User: The target is a DUF4252 domain-containing protein from Flavobacterium.

Target sequence: MKKIFFALILLNSIITFGQKDCGYKIDEEKVLKNINLDFFTTKLRNEKFEITNKKESIPKKIQEQLECLNGEFSIANPNEKYKNNDIIDENEKLPRRGLQFLAISDKTIVLVYKMSVGPGISTKYVFIDYDSNGIKDFWCGNGIREVSKIEQLITLIEKYKNEPFPIGLQSNLFYF

Starting binder: MKLEKILEAHEEFAEKYVEKVIEEIDDLEEALRKLYELLKEHMKSKGFDVEDIPPELYNLFINNVVPYVVSAYEERKKQ

Structure prediction before any mutation:
Amino acid sequence: MKKIFFALILLNSIITFGQKDCGYKIDEEKVLKNINLDFFTTKLRNEKFEITNKKESIPKKIQEQLECLNGEFSIANPNEKYKNNDIIDENEKLPRRGLQFLAISDKTIVLVYKMSVGPGISTKYVFIDYDSNGIKDFWCGNGIREVSKIEQLITLIEKYKNEPFPIGLQSNLFYF
Amino acid sequence: MKLEKILEAHEEFAEKYVEKVIEEIDDLEEALRKLYELLKEHMKSKGFDVEDIPPELYNLFINNVVPYVVSAYEERKKQ
Repeated sequence: MKKIFFALILLNSIITFGQKDCGYKIDEEKVLKNINLDFFTTKLRNEKFEITNKKESIPKKIQEQLECLNGEFSIANPNEKYKNNDIIDENEKLPRRGLQFLAISDKTIVLVYKMSVGPGISTKYVFIDYDSNGIKDFWCGNGIREVSKIEQLITLIEKYKNEPFPIGLQSNLFYF
Repeated sequence: MKLEKILEAHEEFAEKYVEKVIEEIDDLEEALRKLYELLKEHMKSKGFDVEDIPPELYNLFINNVVPYVVSAYEERKKQ
């Protein structure tokens, strides 16, 4: 158990090697300082979303960009099995992420999923501004709350965006 | 003071408090808030500035302690 906490930090440091051309570059300072979070909150309030909860609704271009930016982006639909640990297993066939919520508008994708991180489970929130050319803006973070509709996500953002407590809604680029 | 001291202090904190808090507190968010306060107190006792928790320590809490605790509470609900 103790070695797992230590190993996670070192692994994250290694992941930052090299820069690929994925057709988009994540602006780390913008994300980590929540500079674009109000922009996405406004989109959540004003845009018309279709809640699909199906990974196949992710536009192919966006899926490819996420895979490029992250090295992989495997995700299971709701009620399908996904990997319940982060141990490397060459024979593992399961997706690394379990989709919880997917909503799409003409210009915005809202993704919420669980994945194994270190010795446990993390809930990930990803907001994507996009057009026919791909990703235009990106925010991601962690939390502990499940979401089933956009209004719940807005409430979650408003509750935690000004709190010093790090787990309610916290920007995080280590994993997405 | 470098990464090794931060990791040692974090490991000590986790061993001392995480399981105890999980056992004592029923509510997940309350438990995580308690652990965060205990983390700040622990790091202060080790000579770190509690006002500016090092980024590495913050990331350890978010990416190790929080997921571990969430998993423990999800397992409890299956009972």

Reply: Every structure, and every gain, loss or tie in binding described here, is a computational estimate rather than a measurement.

User: True or false: with N to F at position 64, the binder no longer binds as well as the starting design.

Reply: False; predicted binding is about the same. In binder helix 3, N64 lies against the target's F5 and L8. The phenylalanine keeps F5 and trades L8 for P119 and F174, without net benefit. The substitution is not kept.

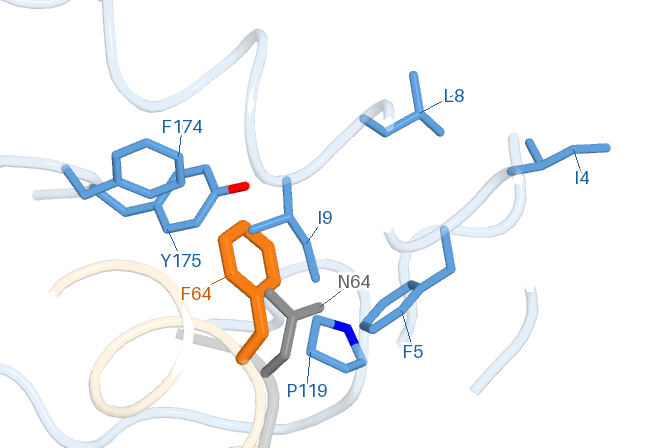
N to F at position 64 near target F5, P119 and F174, with the old side chain gray, the new one orange and target residues blue. The close-ups each come from a single predicted structure, whose polar contacts are dashed; the text goes by what most predictions agree on, which may be fewer bonds.

User: What affinity change is expected for E to I at position 29?

Reply: A large predicted decrease. E29, in helix 2, forms salt bridges with the target's R145 and K159, hydrogen-bonds to Y160 and touches I144. Isoleucine can form neither kind of bond, which probably explains why no reliable complex emerges.

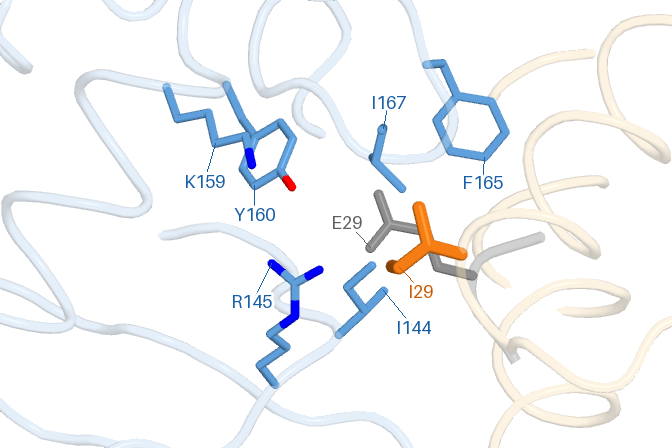
E to I at position 29, with target R145, K159 and Y160.

User: In short, what should R to K at position 33 with Y to L at position 58 do?

Reply: They are expected to have little effect. In helix 2, position 33 exchanges a salt bridge with the target's E163 for contact with I167. In helix 3, position 58 loses its hydrogen bond to target Q170, while the binder's I62 gains contact with Q170 and N142. Gains and losses may cancel, and neither substitution stays.

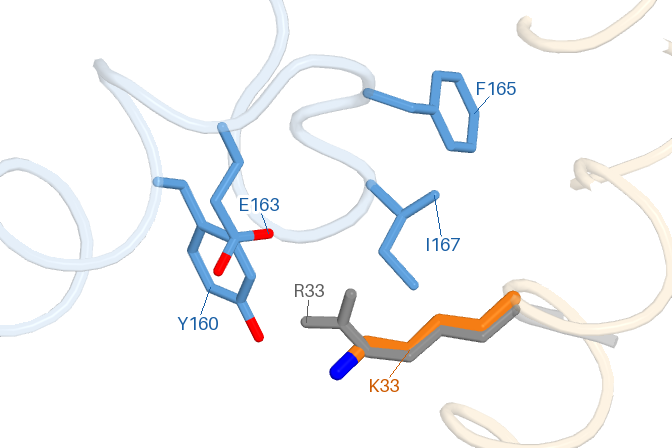
R to K at position 33, with target E163 and I167.

User: True or false: E to L at position 56, P to E at position 67 and Y to L at position 68 weaken binding.

Reply: True, in the prediction. All are in helix 3, where E56 has no stable partner. P67 nestles against the target's V117, G120 and I121, and Y68 against P119. A charge may suit that largely nonpolar patch poorly, but the variant's placement is uncertain and no single substitution can be blamed.

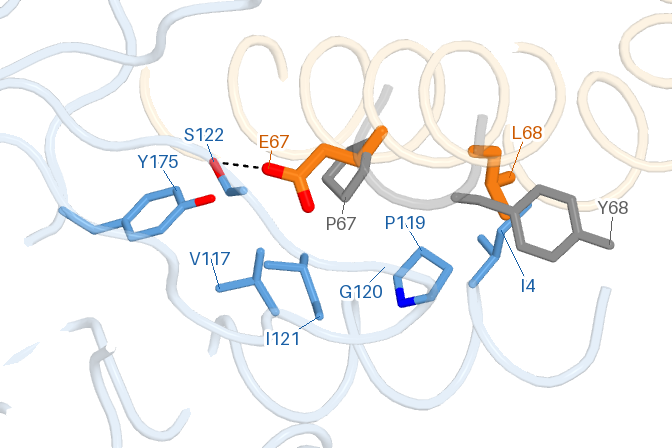
P to E at position 67 and Y to L at position 68, with target V117, P119 and I121.

User: What change is expected for E to K at position 29?

Reply: A large drop in predicted affinity. No dependable complex is modelled, but lysine would put a positive charge beside the target's R145 and K159, plausibly turning attraction into repulsion.

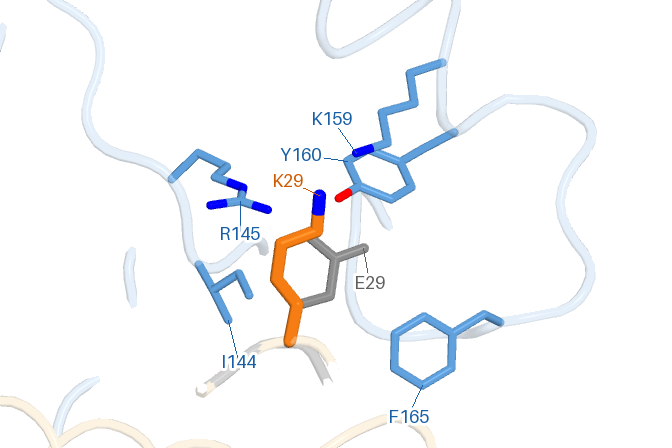
E to K at position 29, laid onto the earlier pose beside target R145 and K159.

User: Briefly, what about L to N at position 3, A to D at position 14 and L to M at position 32?

Reply: They are expected to diminish binding. In helix 1, L3 and A14 only graze the target's I9 and F5, respectively. The binder's L32, in helix 2, sits against target I144 and I167. Disturbing these hydrophobic contacts could be costly, but without a trustworthy structure the cause stays open.

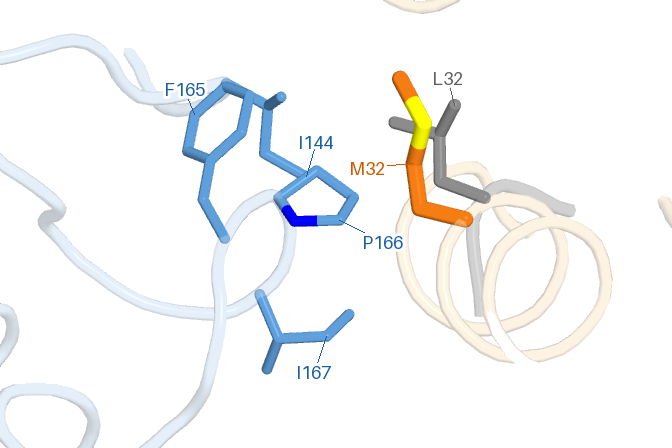
L to M at position 32, with target I144 and I167.

User: True or false: E to Q at position 29 weakens binding.

Reply: True; predicted binding is far weaker, with no convincing placement. Glutamine keeps glutamate's size and can hydrogen-bond, but is neutral. That points to the negative charge facing target R145 and K159 as the important feature.

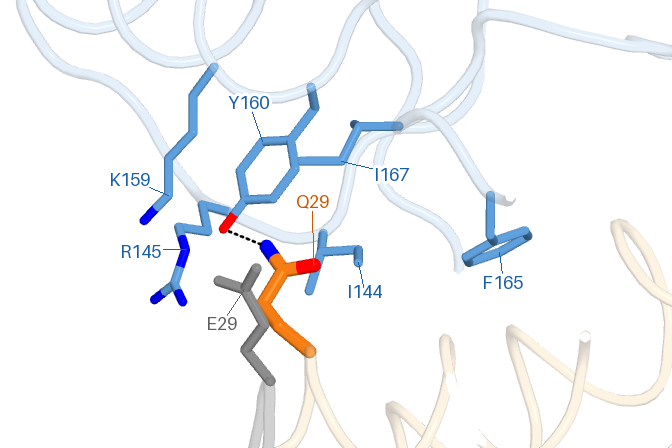
E to Q at position 29, with target R145, K159 and Y160.

User: What change is expected for E to W at position 29, R to W at position 33 and N to L at position 64?

Reply: A large predicted decrease, with no well-defined complex. The tryptophans cannot make the salt bridges to target R145, K159 and E163. Losing the acid at 29 could suffice, so this says little about the other two substitutions.

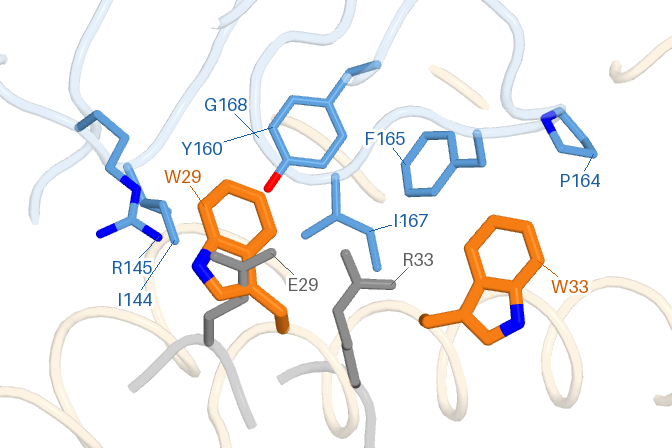
E to W at position 29 and R to W at position 33, with target R145, Y160 and F165.

User: In short, what should N to T at position 59, N to H at position 64 and E to R at position 74 do?

Reply: They are expected to reduce binding. Along helix 3, N59 has no lasting contact, N64 touches the target's F5 and L8, and E74 pairs with K114, though it also lies near the acidic E146. Arginine would break that pairing, one possible cause, but the variant's structure is too uncertain to tell.

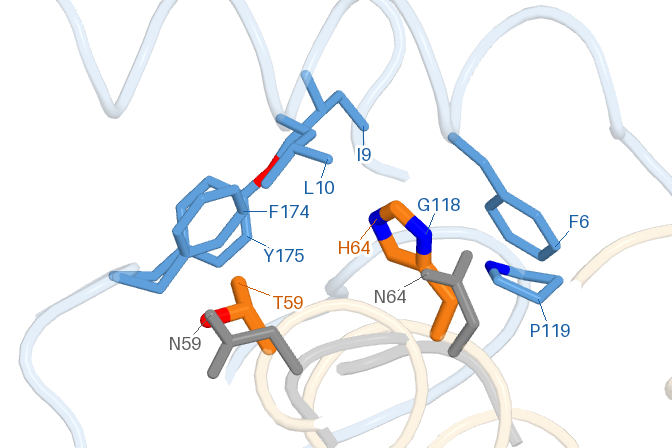
N to H at position 64 and N to T at position 59, with target F6, P119 and F174.

User: True or false: E to R at position 29 with E to D at position 74 weakens binding.

Reply: True, by a wide predicted margin, and no reliable structure results. Arginine would bring a like charge toward target R145 and K159. Aspartate keeps the charge facing K114, but its own effect cannot be separated. The starting binder remains the best design so far.

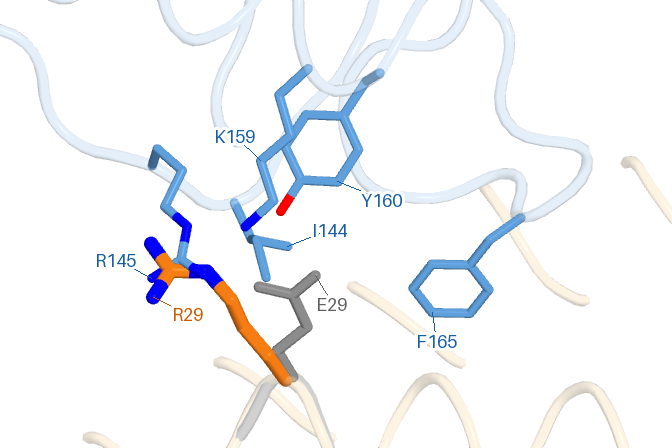
E to R at position 29, laid onto the earlier pose beside target R145 and K159.

User: What change is expected for Y to K at position 58?

Reply: A predicted increase. The tyrosine's hydrogen bond to target Q170 goes, the lysine lies against F165, and the binder's I62 now touches Q170. Lysine's long, flexible chain may fit better here, since leucine also allows that I62 contact without a gain, albeit alongside another substitution. K58 is carried forward.

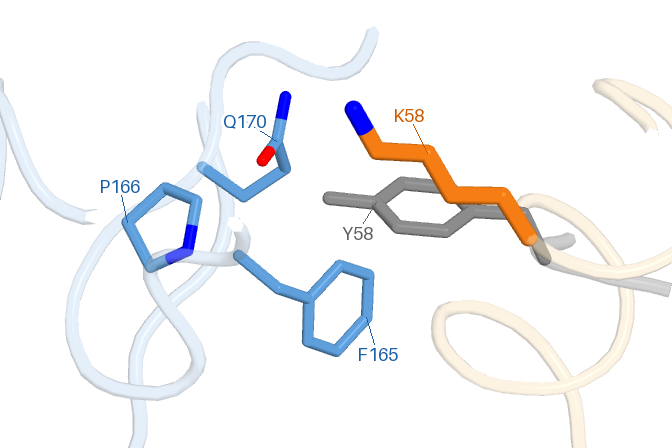
Y to K at position 58, with target F165 and Q170.

User: Briefly, what about I to L at position 53 with N to F at position 64?

Reply: They are expected to enhance binding, and both are kept. Position 53, in a loop, has no consistent target contact either way. N64, by now touching the target's F6 and P119, becomes a ring resting on P119 and F174. The binder's N59 gains hydrogen bonds to target N172 and the S171 backbone, and P55 reaches the target's L32, while contacts with I144 and F165 thin out. F64 alone is neutral in the starting binder, so any benefit may depend on K58 or L53.

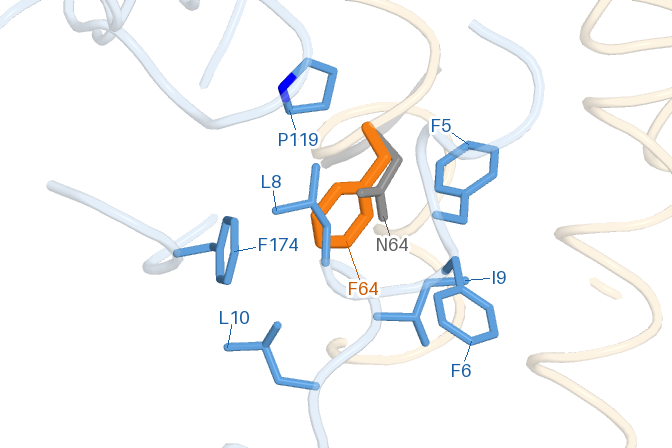
N to F at position 64, with target F6, P119 and F174.

User: True or false: E to D at position 29, F to I at position 48 and S to T at position 71 weaken binding.

Reply: False; predicted binding improves, and all three are kept. Aspartate preserves what E29 has at this stage, a salt bridge with target R145 and contact with I167. T71, in helix 3, keeps serine's hydrogen bond to the target's I121 backbone, and loop position 48 stays off the interface. The binder's F61 gains target P166, while R33 loses E163. These contacts do not clearly explain the gain.

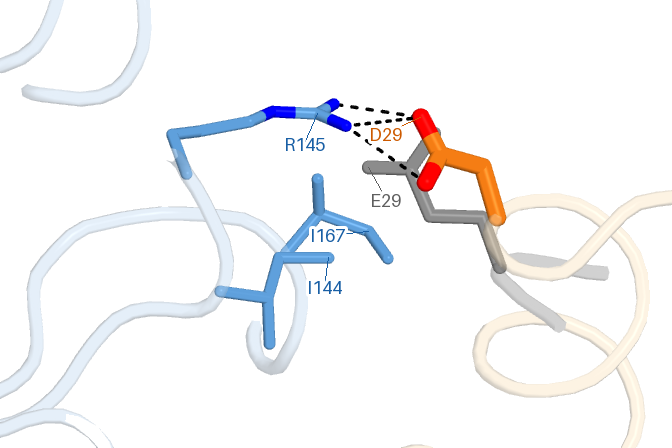
E to D at position 29, with target R145 and I167.

User: What change is expected for F to G at position 64?

Reply: A large predicted decrease. Without the ring on target P119 and F174, glycine only brushes F5 and P119. The binder shifts, regaining its salt bridge to target E163 but losing contact with the target's L32 and the hydrogen bond to S171. The ring apparently anchors this arrangement, and glycine may also loosen the helix. F64 stays.

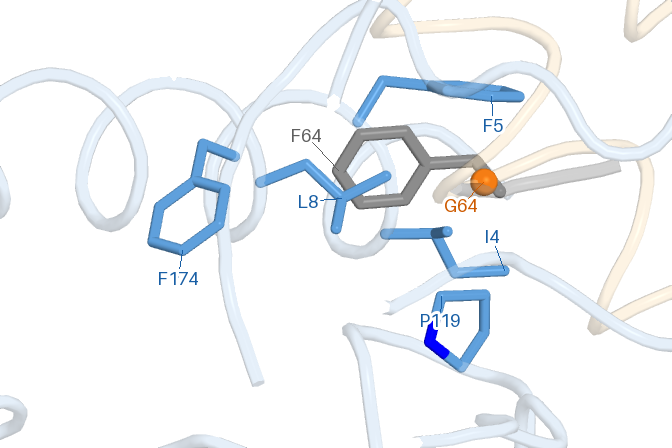
F to G at position 64, with target F5, P119 and F174.

User: In short, what should H to Y at position 10 do?

Reply: It is expected to have no real effect. Neither side chain at this helix 1 position holds a target contact. New contacts elsewhere, with the target's M1, F6 and I9, bring no clear benefit, so H10 stays.

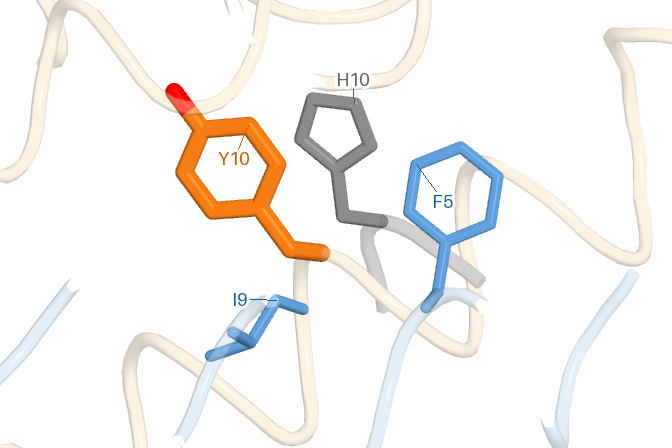
H to Y at position 10, with target F5 and I9.

User: Which design is best overall, and what does this target want?

Reply: The best carries D29, I48, L53, K58, F64 and T71. It is predicted to bind far better than the start, with a confidently modelled interface.

Final binder: MKLEKILEAHEEFAEKYVEKVIEEIDDLDEALRKLYELLKEHMKSKGIDVEDLPPELKNLFINFVVPYVVTAYEERKKQ

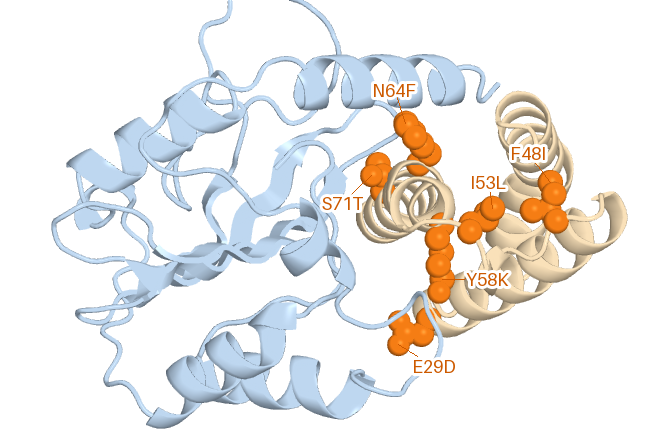
The final complex, with the target pale blue, the binder pale orange and side chains that differ from the start as orange spheres.

The predictions favor an acid at binder position 29, facing target R145, and, in the improved design, a phenylalanine at 64 against P119 and F174. They also favor lysine over tyrosine at 58, though it keeps no steady contact in the final complex.

Other contacts are modelled but not tested singly. The binder's hydrophobic L32, Y36, F61 and I62 cover the target's F165 to I167 stretch, and P67 and Y68 meet its V117 to G120 stretch. The binder's N59 and N63 hydrogen-bond to target N172, the T71 hydroxyl reaches the I121 backbone, and the acidic E74 pairs with K114.

Above all, the predictions argue against a neutral or positive residue at 29 and against glycine at 64.